Designing a nanobody against a Thermotogae nucleotidyl transferase domain

The surface this nanobody covered ran from a helix rich in leucine, phenylalanine and isoleucine, across a strand, to loops carrying charged side chains. It belonged to a polymerase nucleotidyl transferase domain-containing protein from Thermotogae. All structures and binding changes here came from computer predictions of the interface, not from measurements.

Target sequence: MNTLEDILSKLSGKLVELKEEYKVKTIGVFGSYARNSYTESSDVDILVDFEQTPDLFEFIRLKNNLASLLEKRVDLVTRNALRKDYEDRVLCEVKYIS

Starting nanobody: QVQLQESGGGLVQAGGSLTLSCAVSGLTSSIYAVGWFRQAPGKEREFVAAIIWIDGETYYTDSVKGRFTISRDNAKNTVFLQMNSLKPEDTAVYYCAAQILDYGFRVRYSDDYAYWGQGTQVTVSS

In silico complex, binder last:
């Protein structure tokens, strides 16, 4: 079972690749892992913002690379994808690594 | 800028099978996921299944796991929902919907889908 700390540590180990290859500006974890309410079947919710908007193939590639790294299903979410009705909750709970 | 058209609904006896199709057109390069939702009379719309457009990852609600299969025909921009072992409780209008990258992220939640088809009726008789 991966804790929030384990997830943040694995992401930090990839930070150079994330910034250089994928043009990631910020990246953090939200949702059940950030609230410590996850189960073994919980997806890892990752909030990302980019210096340059990737195309959909690059976005999916990043999602799949993170899922492989974390050995969990990943919901990779851009800042612009957050709907108004839950945006504030996500931004209040997110734990950033950068 | 994305259009979705469902087909394949109809009347089927319990235990039977039915395949729904969702033809996707327009700006398909923007699509992150295609999902199937259903709504029975007097009930809220509920998630059934979804497929991530490019990599084919699939999601199912628990009540349909092992009975329903979502798939995509890459050549035709068509998503299918194969429904086996149908039960009267599966009776509903079935909608396909498209989620785009910068509008929502929750593949299981109807509010996070930007484009919707008009629906196709599935009726399962006992």
């Amino acid at each position: 079972m991966n804790t929030l700390e384990d997830i943040l540590s694995k992401l930090s180990g990839k930070l150079v690749e994330l910034k250089e290859e994928y043009k990631v500006k910020t990246i953090g974890v939200f949702g059940s892992y950030a609230r410590n309410s996850y189960t073994e079947s919980s997806d890892v919710d990752i909030l990302v913002d980019f210096e340059q908007t990737p195309d959909l193939f690059e976005f999916i590639r990043l999602k799949n690379n993170l899922a492989s790294l974390l050995e969990k299903r990943v919901d990779l979410v851009t800042r612009n994808a957050l709907r108004k009705d839950y945006e504030d909750r996500v931004l209040c709970e997110v734990k950033y690594i950068s | 800028q994305v259009q979705l058209q469902e087909s394949g609904g109809g009347l089927v006896q319990a235990g039977g099978s039915l395949t729904l199709s969702c033809a996707v057109s327009g700006l398909t390069s923007s699509i992150y996921a295609v999902g199937w939702f259903r709504q029975a009379p007097g009930k809220e719309r509920e998630f059934v299944a979804a497929i991530i457009w490019i990599d084919g990852e699939t999601y199912y609600t628990d009540s349909v796991k092992g009975r329903f299969t979502i798939s995509r025909d890459n050549a035709k921009n068509t998503v299918f929902l194969q429904m086996n072992s149908l039960k009267p409780e599966d009776t509903a209008v079935y909608y396909c919907a498209a989620q785009i990258l910068d509008y929502g992220f929750r593949v299981r939640y109807s509010d996070d889908y930007a484009y919707w088809g008009q629906g196709t009726q599935v009726t399962v008789s006992s």

Numbering runs sequentially along each chain rather than following an antibody scheme. Every swap was in the nanobody, and "the parent" means the best design up to that point.

1. The Ile31→Trp/Phe105→Met variant looked like a far worse predicted binder than the parent, with no reliable pose. In CDR1, Ile31 had only grazed the target's Leu56, while Phe105 in CDR3 had rested against the target's Phe30, Val77, Leu82 and Tyr86. Either the added bulk or the altered hydrophobic fit could have been responsible.

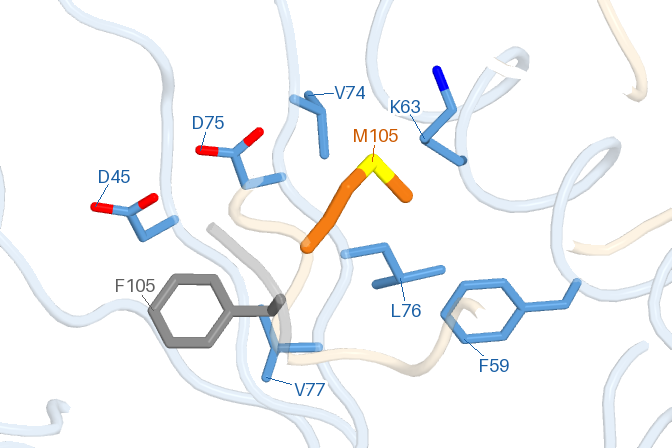
Phe105→Met overlaid on the parent's pose near the target's Phe59, Leu76 and Val77, with the old side chain gray, the new one orange and target residues blue. The close-ups each come from a single predicted structure, whose polar contacts are dashed; the text follows the consensus of the predictions, so the two can differ.

2. Quick pass on Tyr32→Asp: it seemed to hurt predicted binding badly, leaving no dependable pose. This CDR1 ring had lain against Phe59 and Ile60 on the target's helix. A short, charged side chain probably could not cover that greasy patch, and would be costly to bury there.

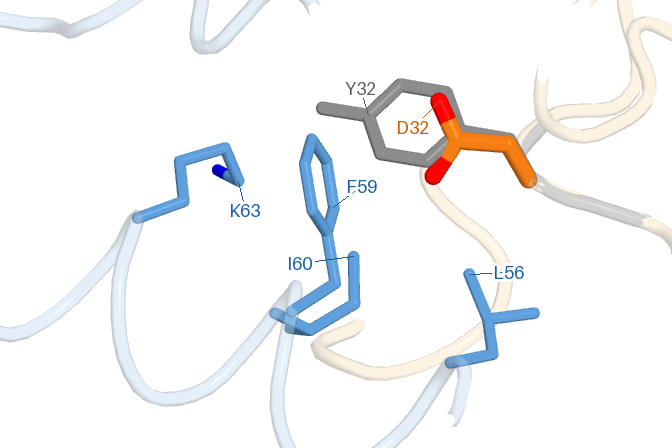
Tyr32→Asp overlaid on the parent's pose beside the target's Leu56, Phe59 and Ile60.

3. Binding-wise, Ser30→Leu/Gly104→Leu was predicted to be severely impaired, and its placement was uncertain. Ser30 in CDR1 had hardly reached the target's Leu56, but Gly104 in CDR3 had made a backbone-to-backbone hydrogen bond with the target's Ala81. Such a close approach may leave little room for a side chain, though the two swaps were not separated here.

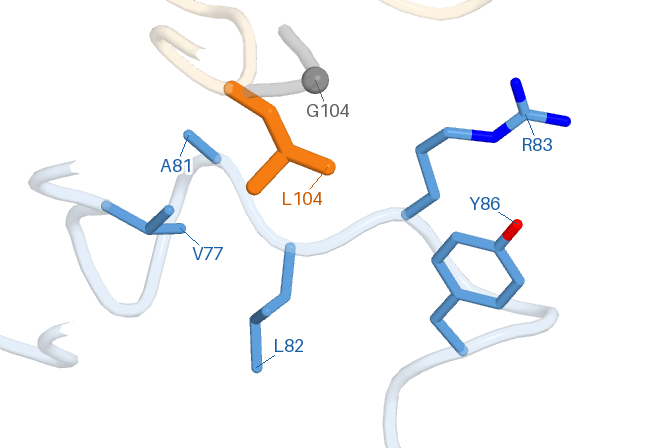
Gly104→Leu near the target's Val77, Ala81 and Leu82.

4. The Leu101→Val/Asp102→Glu/Asp111→Ser variant looked like a much weaker binder in the prediction, without a trustworthy pose. In the parent's CDR3, Leu101 had leaned on the target's Leu56 and Phe59, Asp102 had hydrogen-bonded to its Thr78 and touched its Asn80, and Asp111 had made a backbone hydrogen bond to its Arg83. No single swap could be blamed.

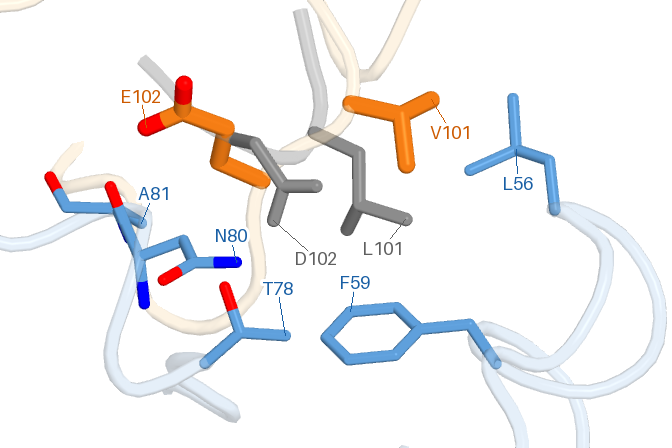
Leu101→Val/Asp102→Glu overlaid on the parent's pose near the target's Leu56, Phe59, Thr78 and Asn80.

5. Quick pass on Phe105→Gly/Asp111→Glu: it seemed to help predicted binding, and became the parent. Gly105 gave up the ring's packing and only skimmed the target's Asp75 to Val77, while the nanobody's Asp102 lost its hold on Thr78 and Asn80. Glu111 kept the backbone hydrogen bond to the target's Arg83 and no longer sat close to its negative Asp85. Less repulsion or a more relaxed loop might have outweighed the losses, but neither swap was tested alone.

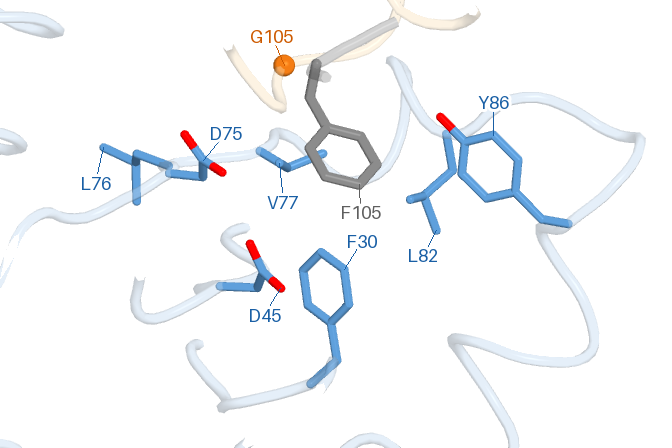
Phe105→Gly among the target's Phe30, Val77, Leu82 and Tyr86.

6. Binding-wise, Leu101→Ile/Tyr103→Phe was heavily impaired in the model, which found no convincing pose. Leu101 had contacted the target's Leu56 and Phe59, and Tyr103 in CDR3 had both packed against and hydrogen-bonded to its Arg83. Phenylalanine lacks the hydroxyl and isoleucine branches nearer the backbone, so either conservative-looking swap could have upset the loop.

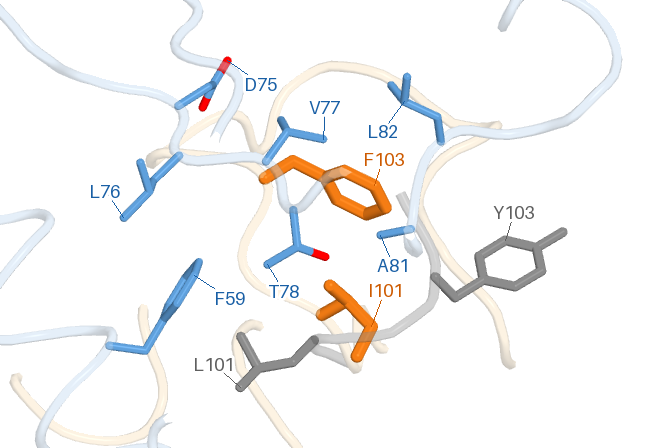
Leu101→Ile/Tyr103→Phe overlaid on the parent's pose near the target's Phe59, Val77 and Ala81.

7. The Asp102→Trp/Tyr103→Glu variant looked like a worse predicted binder than the parent. Trp102 found packing against the target's Thr53, Pro54, Phe59 and Thr78, where aspartate had made only glancing contact with Asn80 and Ala81. Glu103, however, scarcely reached the target's Arg83 despite its opposite charge. The new packing apparently did not repay the loss of the tyrosine's contacts.

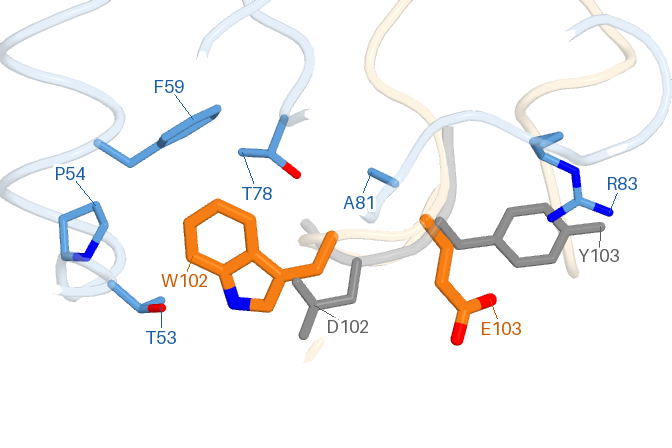
Asp102→Trp/Tyr103→Glu with the target's Pro54, Phe59, Thr78 and Arg83.

8. Quick pass on Asp102→Glu/Arg106→Glu: it seemed very damaging to predicted binding, and no pose was credible. Asp102 had been at the fringe of the interface, whereas Arg106 in CDR3 had lain against the target's Tyr86. Losing that contact and reversing the charge near the target's aspartates was a plausible cause, though not an isolated one.

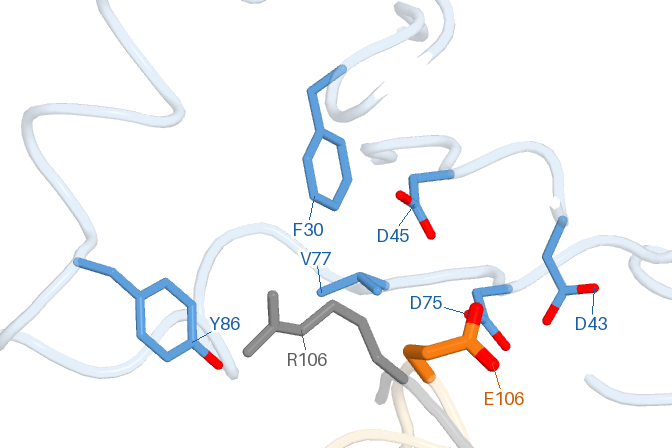
Arg106→Glu overlaid on the parent's pose near the target's Asp43, Asp45, Asp75 and Tyr86.

9. Binding-wise, Tyr32→Leu/Tyr103→Gln/Asp112→Trp was computed to be greatly impaired, with no settled pose. Tyr32 had covered the target's Leu56, Phe59 and Ile60, Tyr103 had held its Arg83, and Asp112 in CDR3 had touched and hydrogen-bonded to its Tyr86. With all these sites disturbed together, the result could not show whether leucine alone would serve at position 32.

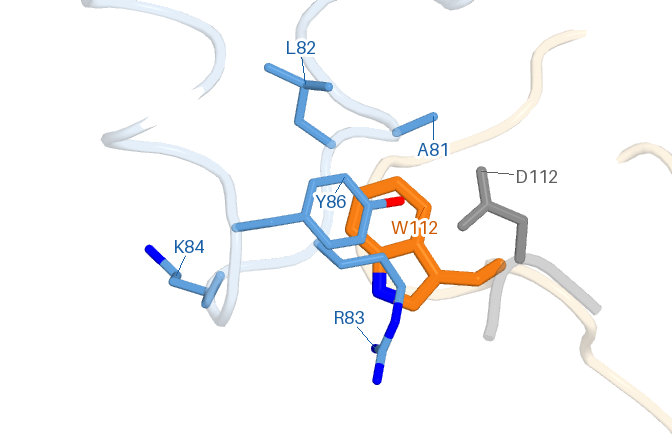
Asp112→Trp overlaid on the parent's pose near the target's Arg83, Lys84 and Tyr86.

10. The Gly104→Thr variant looked like a far poorer predicted binder than the parent and could not be placed reliably. This time the glycine bonded to the backbone of the target's Ala81 was changed alone. Together with the earlier leucine, that suggested a need for either glycine's small size or its unusual backbone freedom.

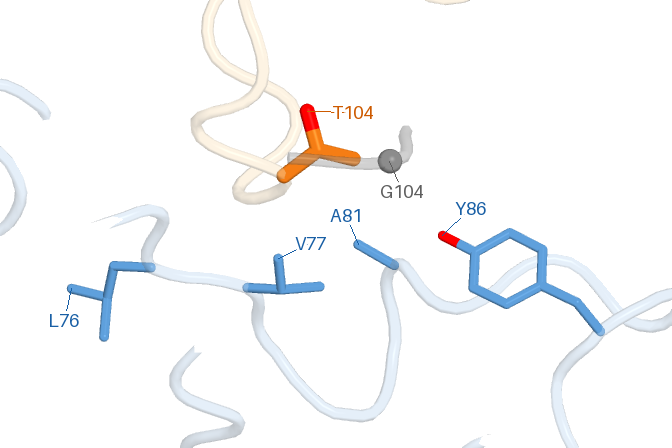
Gly104→Thr near the target's Val77, Ala81 and Tyr86.

11. Quick pass on Tyr59→Trp: it seemed to strengthen predicted binding, so it was carried forward. The CDR2 tyrosine had packed only against the target's Arg73, while tryptophan also reached its Asp43, Val74 and Asp75. The nanobody's Tyr32 picked up contact with the target's Lys63 too. The larger ring probably helped by covering more of the strand while staying against the arginine.

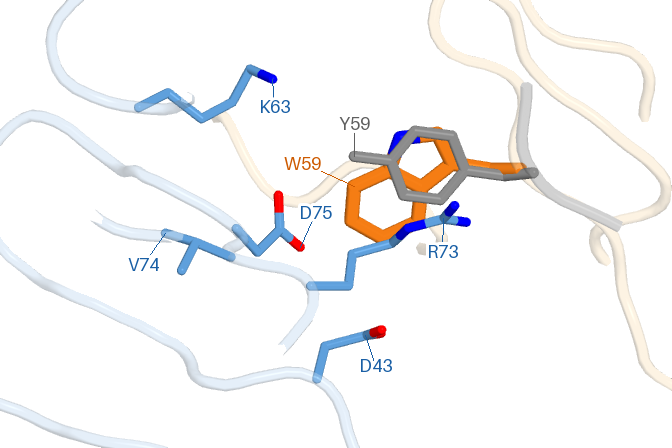
Tyr59→Trp beside the target's Asp43, Arg73, Val74 and Asp75.

12. Binding-wise, Tyr32→Asp/Tyr103→Met/Asp112→His was predicted to be badly impaired, with the pose left in doubt. It replaced the ring on the target's helix along with the hydrogen-bonding partners of its Arg83 and Tyr86. Tyr32→Asp had been very harmful alone in an earlier parent, so little could be learned about the other swaps.

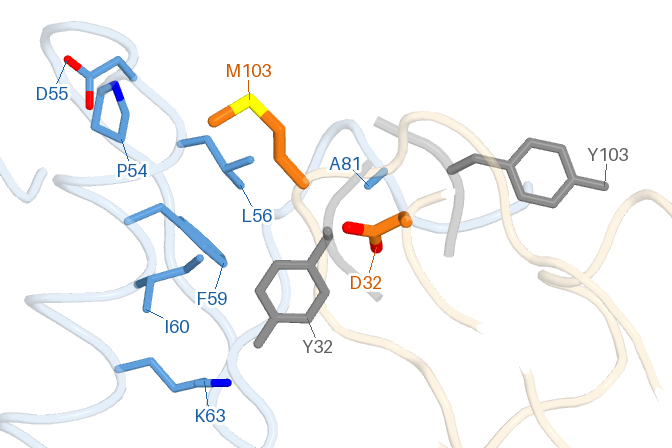
Tyr32→Asp/Tyr103→Met with the target's Leu56, Phe59, Ile60 and Ala81.

13. The Glu57→Asp variant looked like a weaker predicted binder than the parent. This CDR2 residue kept its salt bridges to the target's Lys63 and Arg73, but the nanobody's Tyr32 lost contact with the target's Leu56. The shorter side chain may have shifted the nanobody to keep its charges paired.

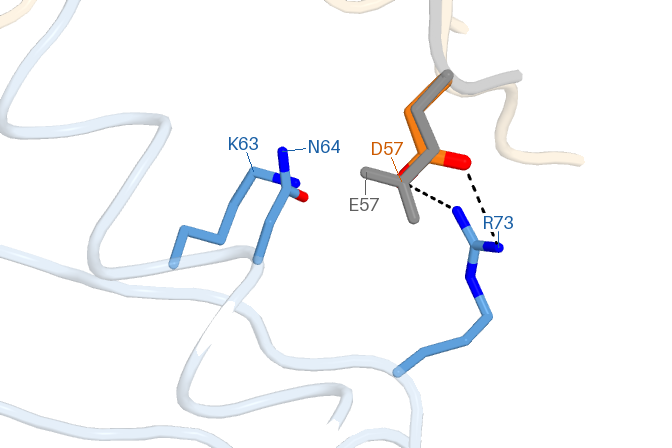
Glu57→Asp with the target's Lys63, Asn64 and Arg73.

14. Quick pass on Asp102→Leu/Tyr103→Val: it seemed to hurt modelled binding severely, and no believable pose emerged. Asp102 had had little contact to lose, but valine could not reproduce Tyr103's reach or hydrogen bond to the target's Arg83. That made position 103 the likelier cause, without proving it.

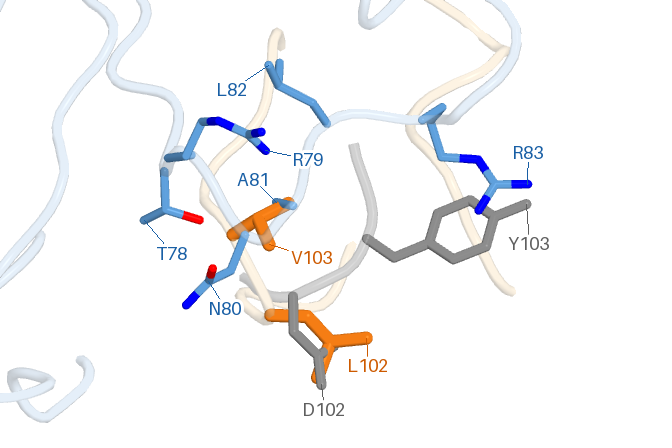
Asp102→Leu/Tyr103→Val overlaid on the parent's pose near the target's Asn80, Ala81 and Arg83.

15. Binding-wise, Asp55→Ala was strongly impaired in the prediction. In CDR2, Asp55 had packed against the target's Ile60, formed a salt bridge with its Lys63 and hydrogen-bonded to its Asn64. Alanine kept only a faint touch on Ile60, and the nanobody's distant Asp112 stopped packing against the target's Tyr86. The aspartate's combined contacts probably helped seat the whole nanobody.

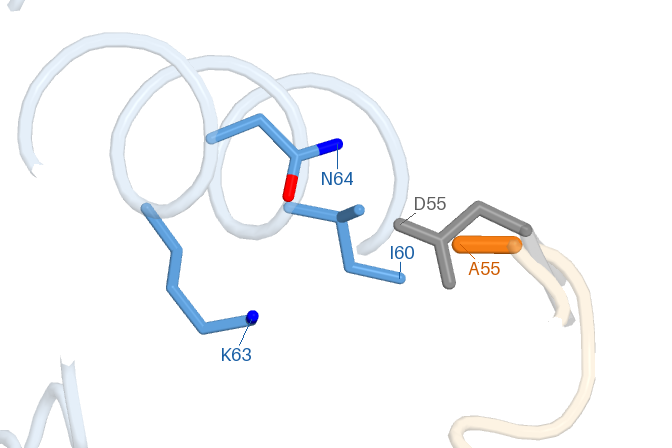
Asp55→Ala beside the target's Ile60, Lys63 and Asn64.

16. The Glu57→Asp/Leu101→Pro/Gly105→Leu variant looked like a better predicted binder than the parent, and replaced it. Leu105 nestled against the target's Phe59, Val77, Thr78 and Ala81, while Pro101 largely withdrew from the helix and Asp57 kept its salt bridges. The nanobody's Tyr103 gained a backbone hydrogen bond to the target's Arg83, and Arg108 took over from Trp59 against the target's Asp43. The target's Lys63 lost its contact with Tyr32 and its salt bridge to Asp55. Since Glu57→Asp had hurt alone, the gain probably came from the reshaped CDR3, though leucine's packing and proline's stiffness could not be told apart.

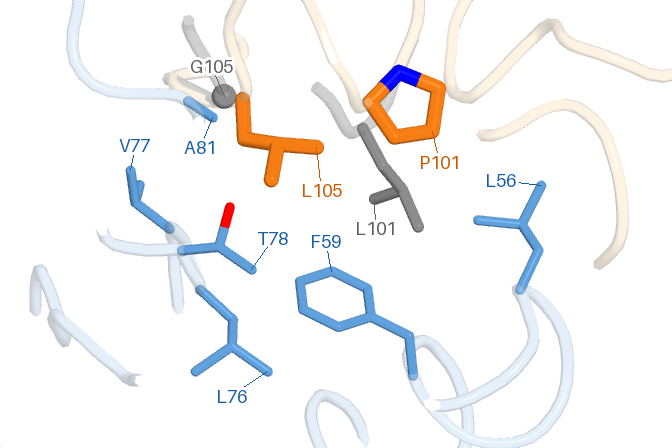
Leu101→Pro/Gly105→Leu with the target's Leu56, Phe59, Val77, Thr78 and Ala81.

That variant was the best overall, with a confidently modelled interface and far better predicted binding than the start. Its net changes were Glu57→Asp/Tyr59→Trp/Leu101→Pro/Phe105→Leu/Asp111→Glu.

Final nanobody: QVQLQESGGGLVQAGGSLTLSCAVSGLTSSIYAVGWFRQAPGKEREFVAAIIWIDGDTWYTDSVKGRFTISRDNAKNTVFLQMNSLKPEDTAVYYCAAQIPDYGLRVRYSEDYAYWGQGTQVTVSS

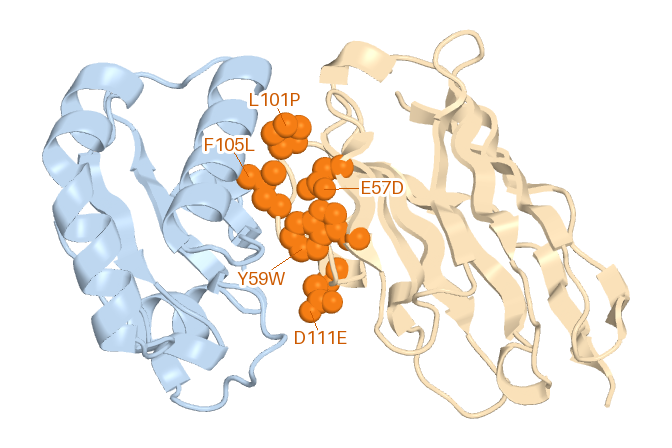
The whole final complex, with the target pale blue, the nanobody pale orange and side chains that differ from the start as orange spheres.

The predictions favored hydrophobic cover for the target's Leu56, Phe57, Phe59 and Ile60, supplied by the nanobody's Tyr32 and Ile54. Beside that patch they favored acids: Asp55 facing the target's Asn64, and position 57 pairing with its Lys63 and Arg73, where glutamate won the direct comparison. The target's strand from Arg73 to Asp75 suited a broad ring, Trp59.

In CDR3, the predictions favored glycine at 104 and, alongside Pro101, leucine at 105 against the target's Phe59 and Val77. They also supported keeping Tyr103 on the target's Arg83, and Arg106 and Asp112 on its Tyr86, although these were only ever changed along with other residues. The clearest things to avoid were an aspartate at 32, trimming Asp55 to alanine, and adding a side chain at 104.